A small helical binder faced a mixed chemical problem on the CENP-V/GFA domain-containing protein from Penicillium. The site combined nonpolar side chains on strands, proline-rich loops and scattered charges of both signs, and any polar group covered there needed a partner to make up for the water it lost. Nothing was measured in a laboratory: the structures were predicted, and each effect was judged by computation.

The target sequence was: MGMKARCQCAKIEFETSTDKPLGLYVCHCTECQHQSASAHGITAIFPYFDLPSSAADLVGVWTRPTLKGRVMECVFCKNCGVRLFHRFQDSMPAPGEKPGPTATTNVKGGCLVGLDKEMMRSAVHVWTQHAIVDIPEGVESYATEPPRPTQAQSKS

The starting minibinder, 93 residues long, was: SMLEYLAGVIDDLDRIMRRELRKLEVAAKKSAKGRENLAAMQDLYRAFQEKAQALLAAAENATDPKEKAAAKKKLGRFLDQIDFMILYIIRRQ

The two are predicted to dock like this:
């Protein structure tokens, strides 16, 4: 059972792979401001899933390179324009194959029907050095990004 | 060299995941959440063990420069993905 999600016009409705995201982020970087046309982006990271085949004609895909040389698919509703989720092309399973444990679908938080204040209080704020709104007191936050495990381990 | 660096990252990830597995084995005795996180880390470690050495060997054995560069990039991206998934699992605890 997953979280319910939809675009603004509701022509696209879907369910996420799990009932809680692997991670929930509020990203204040300028790219997320431009992408959302808002103060920040909200990204909920789920184990990989795809839309039902019935939605294939309803979505558009914009692909772009990332700074680390991967290709990101940015999926949006063709009718109302809402960005639904992002995913990396190189982590997508071949047709009929199960996704690997590293594959994710990164859902735009505004699409999640059940996203609430309790969940948002646990979200990690990143790229706060570019924030244009105050960062709530007590939340975990970083001027750029949290260190990854290999970056936190200086002994190797 | 880049291959020596990537081999070092493999060693670092192996050490990190073994440490986290030991912590999660304790957590799993205490809660259902701990058991879920242990299972997720076990699946991740299994995928890491199955692929990391094969990807390194592919990069080491490639003779065509374009193929060798692509193999190094593929290994680097895989290891970066492992690193991110470790972070996600740790934070759910």
């Amino acid at each position: 059972m997953g979280m319910k999600a939809r675009c603004q016009c509701a022509k696209i409705e879907f369910e996420t792979s799990t009932d809680k995201p692997l991670g929930l982020y509020v990203c204040h970087c300028t790219e997320c401001q431009h992408q959302s046309a808002s103060a920040h982006g909200i990204t909920a990271i789920f184990p990989y899933f795809d839309l039902p085949s019935s939605a294939a004609d309803l979505v558009g895909v914009w692909t772009r390179p990332t700074l680390k040389g991967r290709v990101m698919e940015c999926v949006f509703c063709k009718n109302c324009g809402v960005r639904l989720f992002h995913r990396f092309q190189d982590s997508m399973p071949a047709p009929g194959e199960k996704p690997g444990p590293t594959a994710t679908t990164n859902v735009k938080g505004g699409c999640l029907v059940g996203l609430d204040k309790e969940m948002m209080r646990s979200a990690v704020h990143v790229w706060t050095q570019h924030a244009i709104v105050d960062i709530p007191e007590g939340v975990e936050s970083y001027a750029t990004e949290p260190p990854r495990p290999t970056q936190a381990q200086s002994k190797s | 060299s880049m291959l020596e660096y990537l081999a070092g990252v493999i060693d670092d990830l192996d050490r990190i995941m073994r440490r986290e597995l030991r912590k999660l084995e304790v957590a799993a005795k205490k809660s259902a959440k701990g058991r879920e996180n242990l299972a997720a880390m076990q699946d991740l470690y299994r995928a890491f063990q199955e692929k990391a050495q094969a990807l390194l060997a592919a990069a080491e054995n490639a003779t065509d420069p374009k193929e060798k560069a692509a193999a190094k990039k593929k290994l680097g991206r895989f290891l970066d993905q492992i690193d991110f998934m470790i972070l996600y699992i740790i934070r759910r605890q």

Helix 3 of the binder made most of the starting contacts, reaching target residues L22, Y25, I45, R70, T102, E140 and R148 to T150. Helix 1 lay against the target's P149, T150 and Q153, and helix 2 touched its P101. Each mutant was made from, and compared with, the parent sequence, meaning the best-ranked binder at that point. Substitutions always refer to the binder, and they were carried forward only when the mutant ranked better.

The D12E mutant ranked about the same as the parent sequence. On helix 1, the aspartate had only grazed the target's K155, whereas the longer glutamate rested against T150 and Q153. A close approach of two positive charges, binder K33 and target K20, also disappeared. Both changes looked helpful, yet they brought no clear advantage, and D12 stayed.

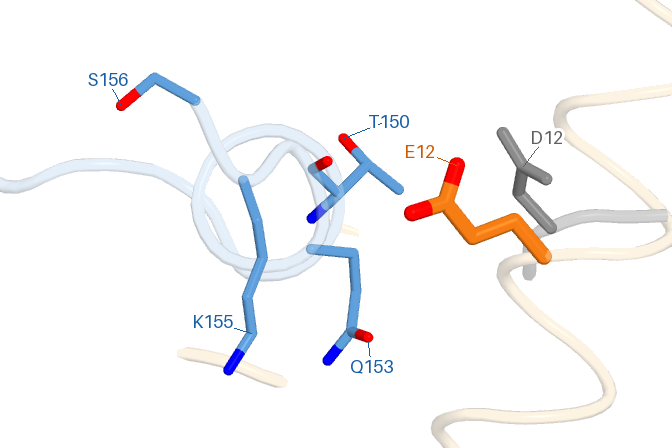
D12E is shown with the old side chain in gray, the new one in orange, and target residues T150, Q153, K155 and S156 in blue. Here and below, any dashes link polar atoms that lie close in one sampled model; the text goes by what most predictions agree on, which may be fewer bonds.

A39E, on helix 2, left the ranking essentially unchanged. Neither alanine nor glutamate made a lasting contact with the target, so the added charge probably lay too far from the interface to matter.

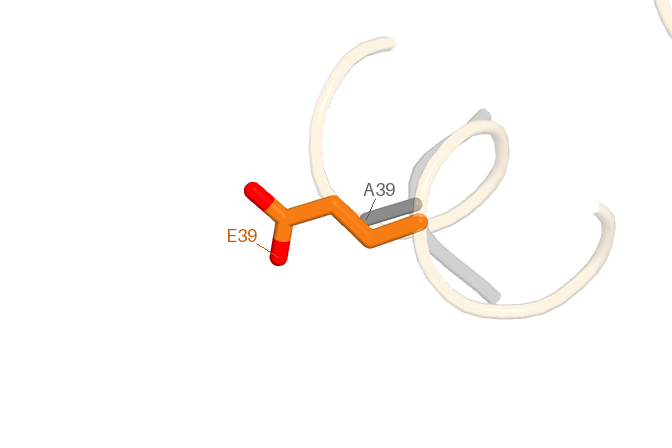
A39E is shown with no target residue near enough to draw.

With D83N, on helix 3, the binder ranked far worse. The aspartate had sat against target residues R148 and T150, hydrogen bonding to both the backbone and the side chain of T150. The mutant could not be placed reliably on the target, so its contacts were unknown. Asparagine has nearly the same shape but replaces one oxygen with a hydrogen-bond donor and carries no charge, which suggested that the carboxylate itself mattered.

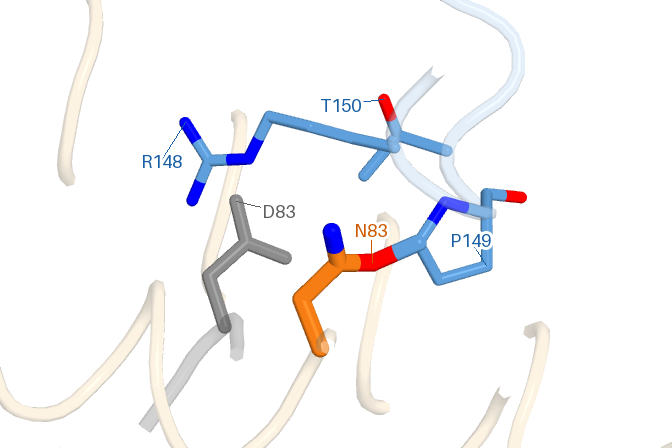
D83N is shown beside target residues R148, P149 and T150.

D83E ranked worse than the parent sequence, a smaller setback than D83N. Its position on the target was also uncertain. Keeping the charge may have softened the loss, while the extra methylene probably pushed the carboxylate out of register with target T150.

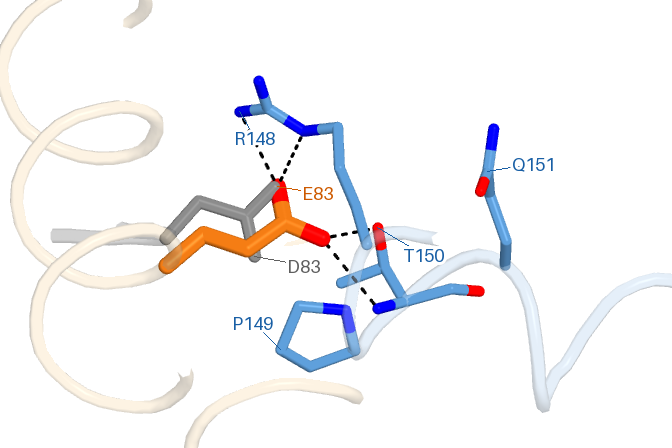
D83E appears with target residues R148, P149, T150 and Q151.

The double mutant Q81L+D83G ranked far worse. It removed the binder's Q81 amide, which had lain against target R70 and hydrogen bonded to T102, along with the carboxylate at position 83. No dependable arrangement of the complex emerged. Glycine also tends to destabilize helices, so D83G was a plausible cause, but the effects of the two substitutions could not be separated.

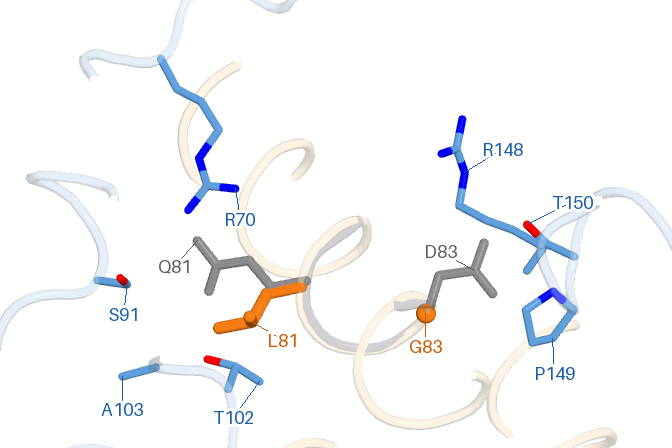
Q81L+D83G is laid onto the earlier design's pose, near target residues including R70, T102, R148 and T150.

R77N ranked better and became part of the parent sequence. At this helix 3 position, both the old arginine and the new asparagine leaned on the target's R70. The contact therefore persisted without pressing one positive side chain against another, and relief of that repulsion was a likely contribution.

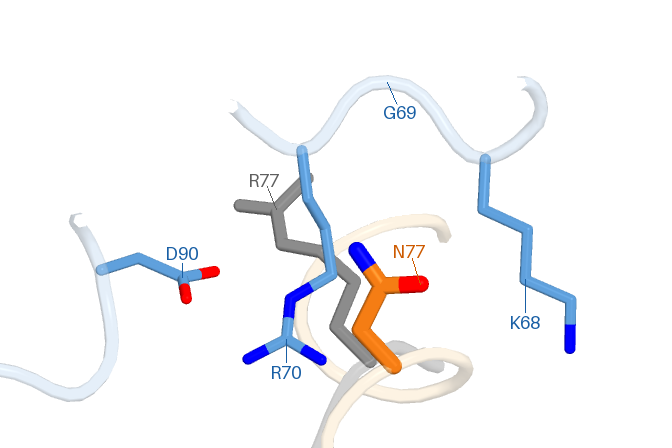
R77N is shown among target residues K68, G69, R70 and D90.

Introducing L44D on helix 2 gave a mutant that ranked far worse. The leucine had only brushed target residues P101 and T102, yet with aspartate there was no trustworthy placement of the binder. Such light contact did not explain so large a loss. Leucine may have supported the binder's own helical packing, in a spot where a charge would be costly to bury.

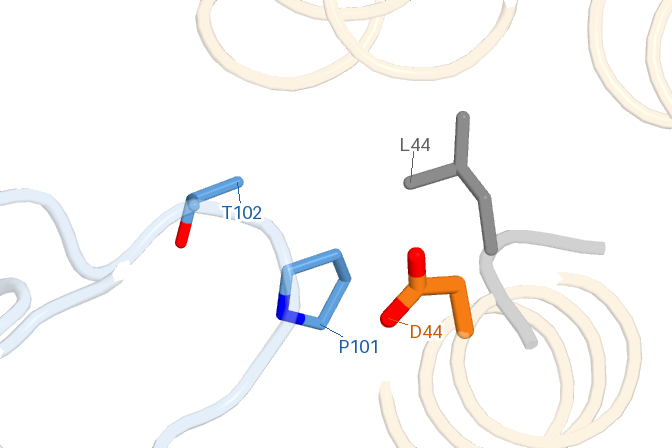
L44D is shown next to target residues P101 and T102.

The N77Q mutant ranked worse, so asparagine remained. Glutamine kept the contact with target R70 and added a hydrogen bond to the backbone of K68, while binder D83 gained contact with target P149. These additions did not account for the decline. Since both amides are neutral, the shorter side chain presumably fitted better, and charge was not the only consideration here.

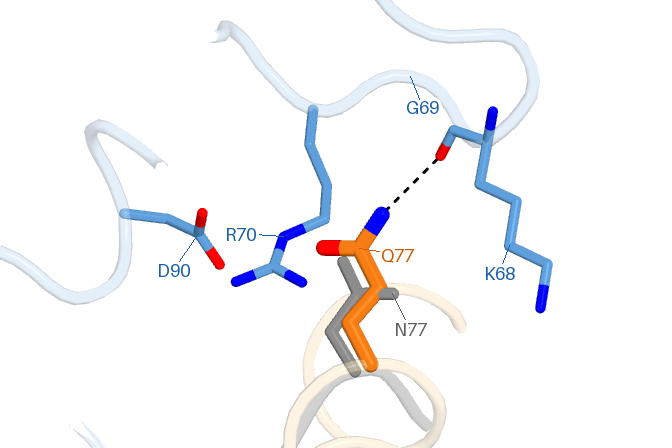
N77Q appears alongside target residues K68, G69, R70 and D90.

I16N ranked far worse than the parent sequence. From helix 1, the isoleucine had covered target residues P149, T150 and Q153, and the mutant had no well-defined position on the target. A proline ring offers a largely nonpolar surface, which a branched hydrocarbon would be expected to suit better than a small amide.

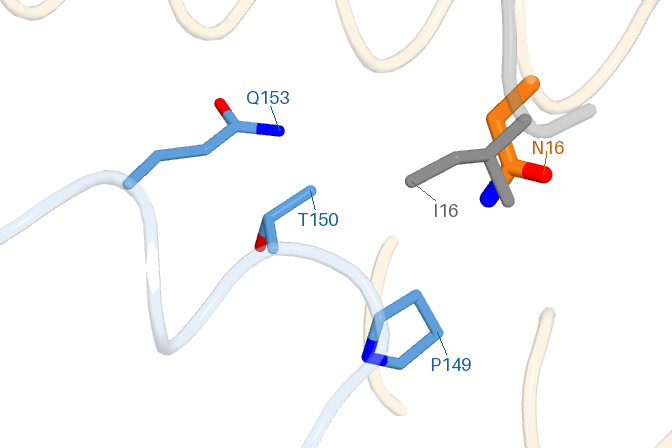
I16N is shown with target residues P149, T150 and Q153.

With Q81D the binder ranked better, and this substitution joined R77N in the parent sequence. Glutamine had rested against target R70 and T102, whereas aspartate formed a salt bridge with R70 and still touched T102. Elsewhere, binder R15 gained a hydrogen bond to target Q153, and binder K73 met target G69. The likeliest reading was that R70, already rid of a positive neighbor, now benefited from a negative partner.

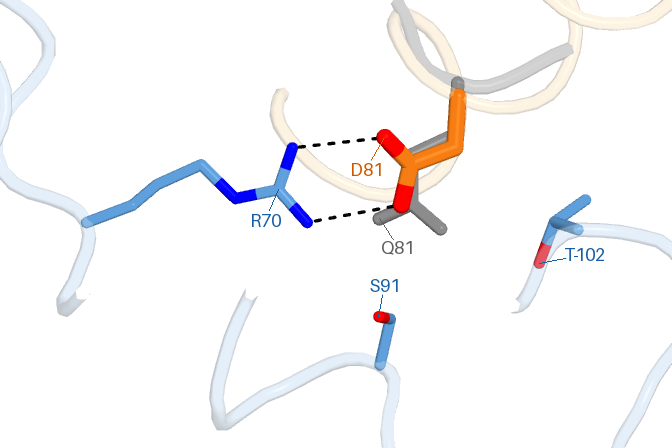
Q81D is shown near target residues R70, S91 and T102.

R91W, near the end of helix 3, ranked worse. Arginine had formed a salt bridge with the target's E140. Tryptophan spread across target Y25, V124, E140, Y142 and P146 and hydrogen bonded to E140, but the recently gained contacts of binder R15 and K73 vanished. Although binder D83 also acquired a salt bridge with target R148, the broader coverage apparently could not replace the charge pair at E140.

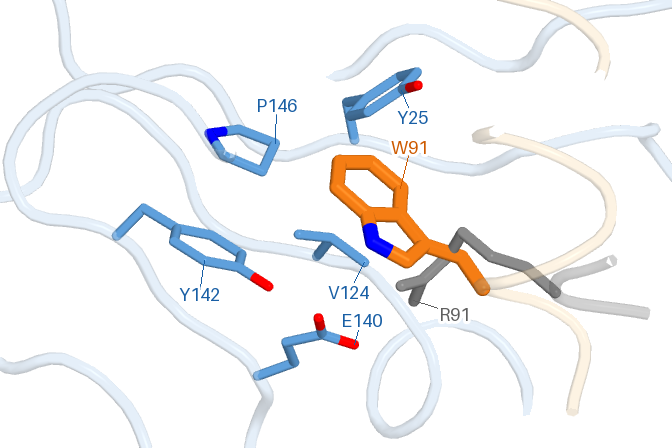
R91W appears with target residues Y25, V124, E140, Y142 and P146.

The D80V mutant ranked about level with the parent sequence and was not kept. On helix 3, the aspartate had made salt bridges with target K68 and R148, while valine scarcely reached R148. Binder D83 picked up a salt bridge with R148, which may have compensated. Exposed salt bridges can also be worth little, because water solvates the separated charges well.

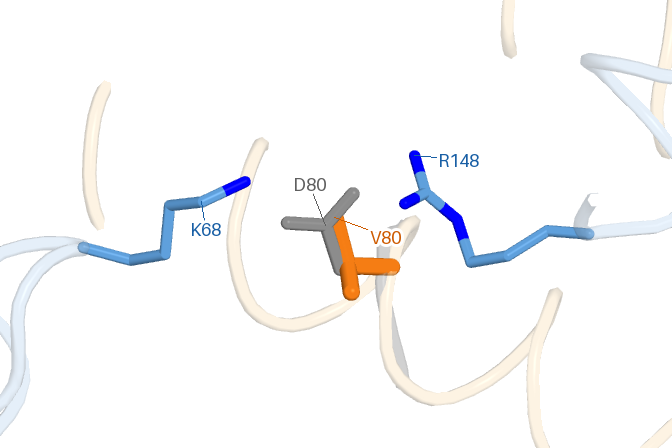
D80V is shown beside target residues K68 and R148.

R91V ranked far worse. The short valine gave up the salt bridge and made only glancing contact with target V124 and E140, and the contacts of binder R15 and K73 were lost as with tryptophan. Together, the two mutants suggested that position 91 needed to reach E140, ideally with a positive charge, and that tryptophan's packing and hydrogen bond had been a partial substitute.

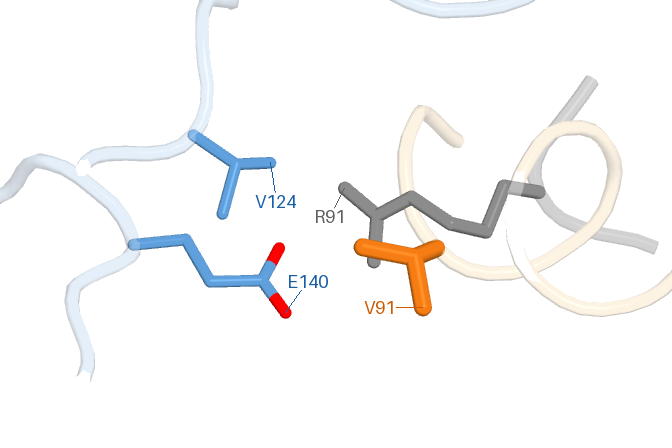
R91V is shown with target residues V124 and E140.

I16N, repeated in the parent sequence that now carried Q81D, ranked worse. This time the complex could be interpreted: asparagine just skimmed target P149 and lacked isoleucine's packing against T150 and Q153. The neighboring binder residue R15 also lost its hydrogen bond to Q153. This supported the idea that helix 1 needed nonpolar bulk here.

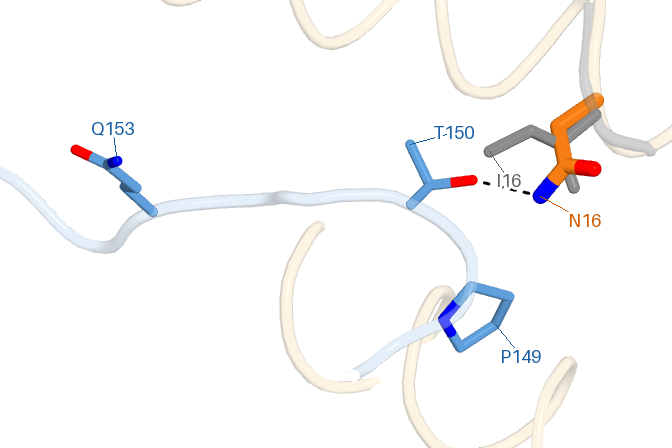
I16N appears near target residues P149, T150 and Q153.

The L44S mutant ranked far worse. Serine lost even leucine's faint contact with target P101 and T102. Contacts also shifted on helix 3, where binder F84 met target Y25 and I45 while binder Y88 left I45. Because neutral serine fared badly too, charge alone could not explain the results at this position. Both substitutions removed a large hydrophobic side chain that may have held the helices in place.

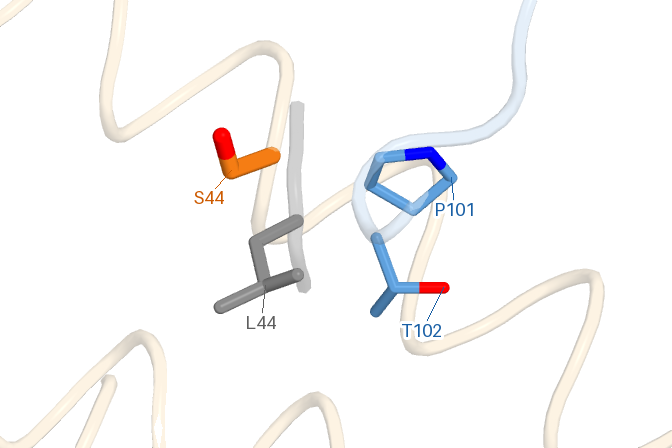
L44S is shown alongside target residues P101 and T102.

D81V produced a mutant that ranked far worse. Valine still touched target T102 but could not form the salt bridge with R70. Other contacts fell away too, including binder I82 with target T102 and binder M85 with target L22. The result fitted a need for negative charge beside R70, although valine's branched shape may also have disturbed the helix.

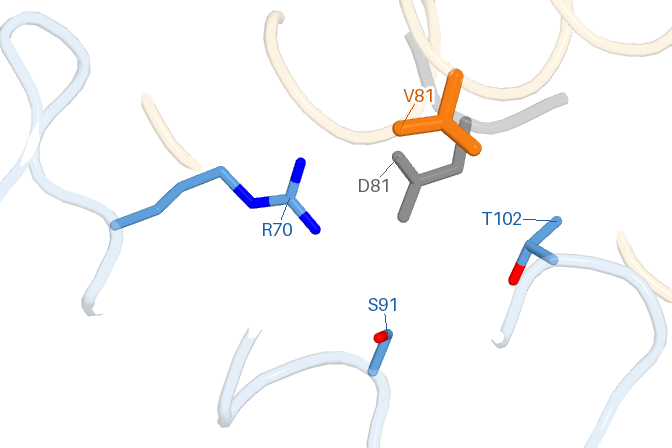
D81V appears with target residues R70, S91 and T102.

F78Y+I82V ranked better, and both helix 3 substitutions entered the parent sequence. Phenylalanine 78 had made no persistent target contact, whereas tyrosine lightly touched T102, and the smaller valine at 82 eased away from that same target residue. Binder D83 gained a salt bridge with target R148. A subtle adjustment of fit around T102 was possible, but the contacts gave no firm explanation, and neither substitution was tested alone.

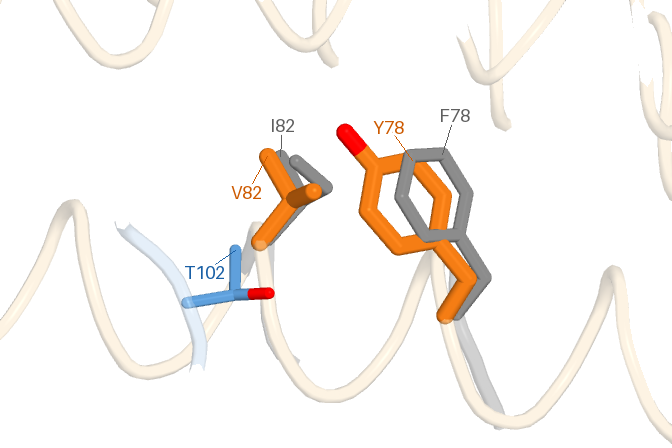
F78Y+I82V is shown next to target residue T102.

The Y88I mutant ranked better and was carried forward. Tyrosine had spanned the target's strand residues L22, Y25 and I45, while isoleucine touched only L22. However, binder F84 now settled against Y25 and I45, and binder L87 reached target P146, although binder M85 left target T102. The smaller side chain probably made room for its neighbors. F84 had made the same contacts in L44S, so they were evidently not sufficient by themselves.

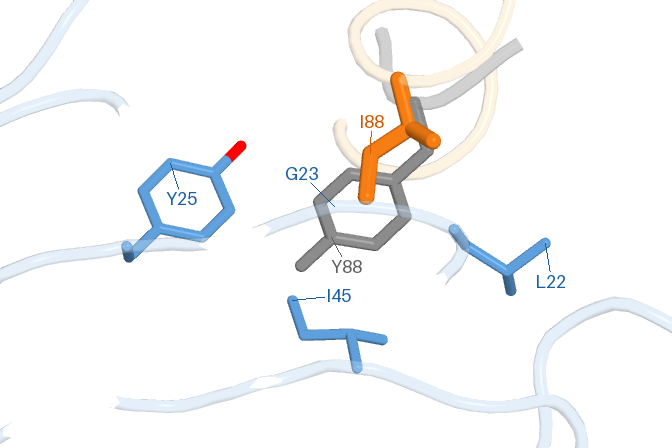
Y88I is shown among target residues L22, G23, Y25 and I45.

The best design overall carried R77N+F78Y+Q81D+I82V+Y88I. It ranked far better than the start, and its interface was predicted with confidence.

Its sequence was: SMLEYLAGVIDDLDRIMRRELRKLEVAAKKSAKGRENLAAMQDLYRAFQEKAQALLAAAENATDPKEKAAAKKKLGNYLDDVDFMILIIIRRQ

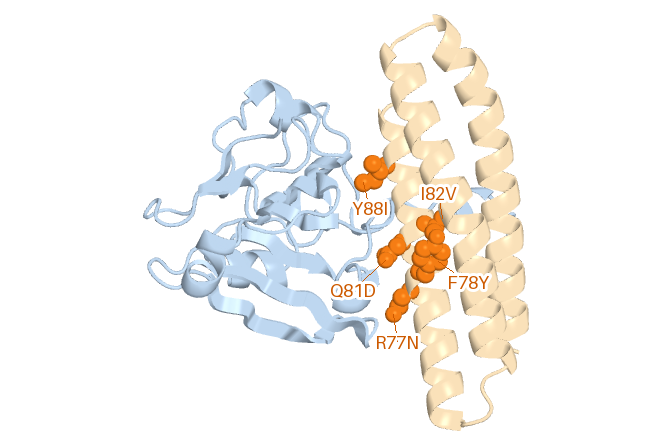
The whole final complex is shown with the target in pale blue, the binder in pale orange, and side chains that differ from the start as orange spheres.

The predictions favored a binder with three well-placed charges on helix 3: aspartate at 81 to pair with target R70, aspartate at 83 to hydrogen bond with target T150, and arginine at 91 to reach target E140. At binder position 77, also beside R70, they preferred a short neutral amide. Among nonpolar positions, they favored isoleucine at 16 against target P149, leucine at 44 near target P101, and isoleucine at 88 on target L22, with binder F84 covering target Y25 and I45. Tyrosine at 78 and valine at 82 were supported only as a pair, while binder positions 12, 39 and 80 tolerated the one substitution tried at each.

The predictions argued against small polar residues at binder positions 16 and 44, arginine or glutamine at 77, loss of the charge at 81 or 91, and a neutral or longer side chain at 83. Extra contacts alone were a poor guide, since the better-ranked designs appeared to match each patch of the target in both chemistry and side-chain length.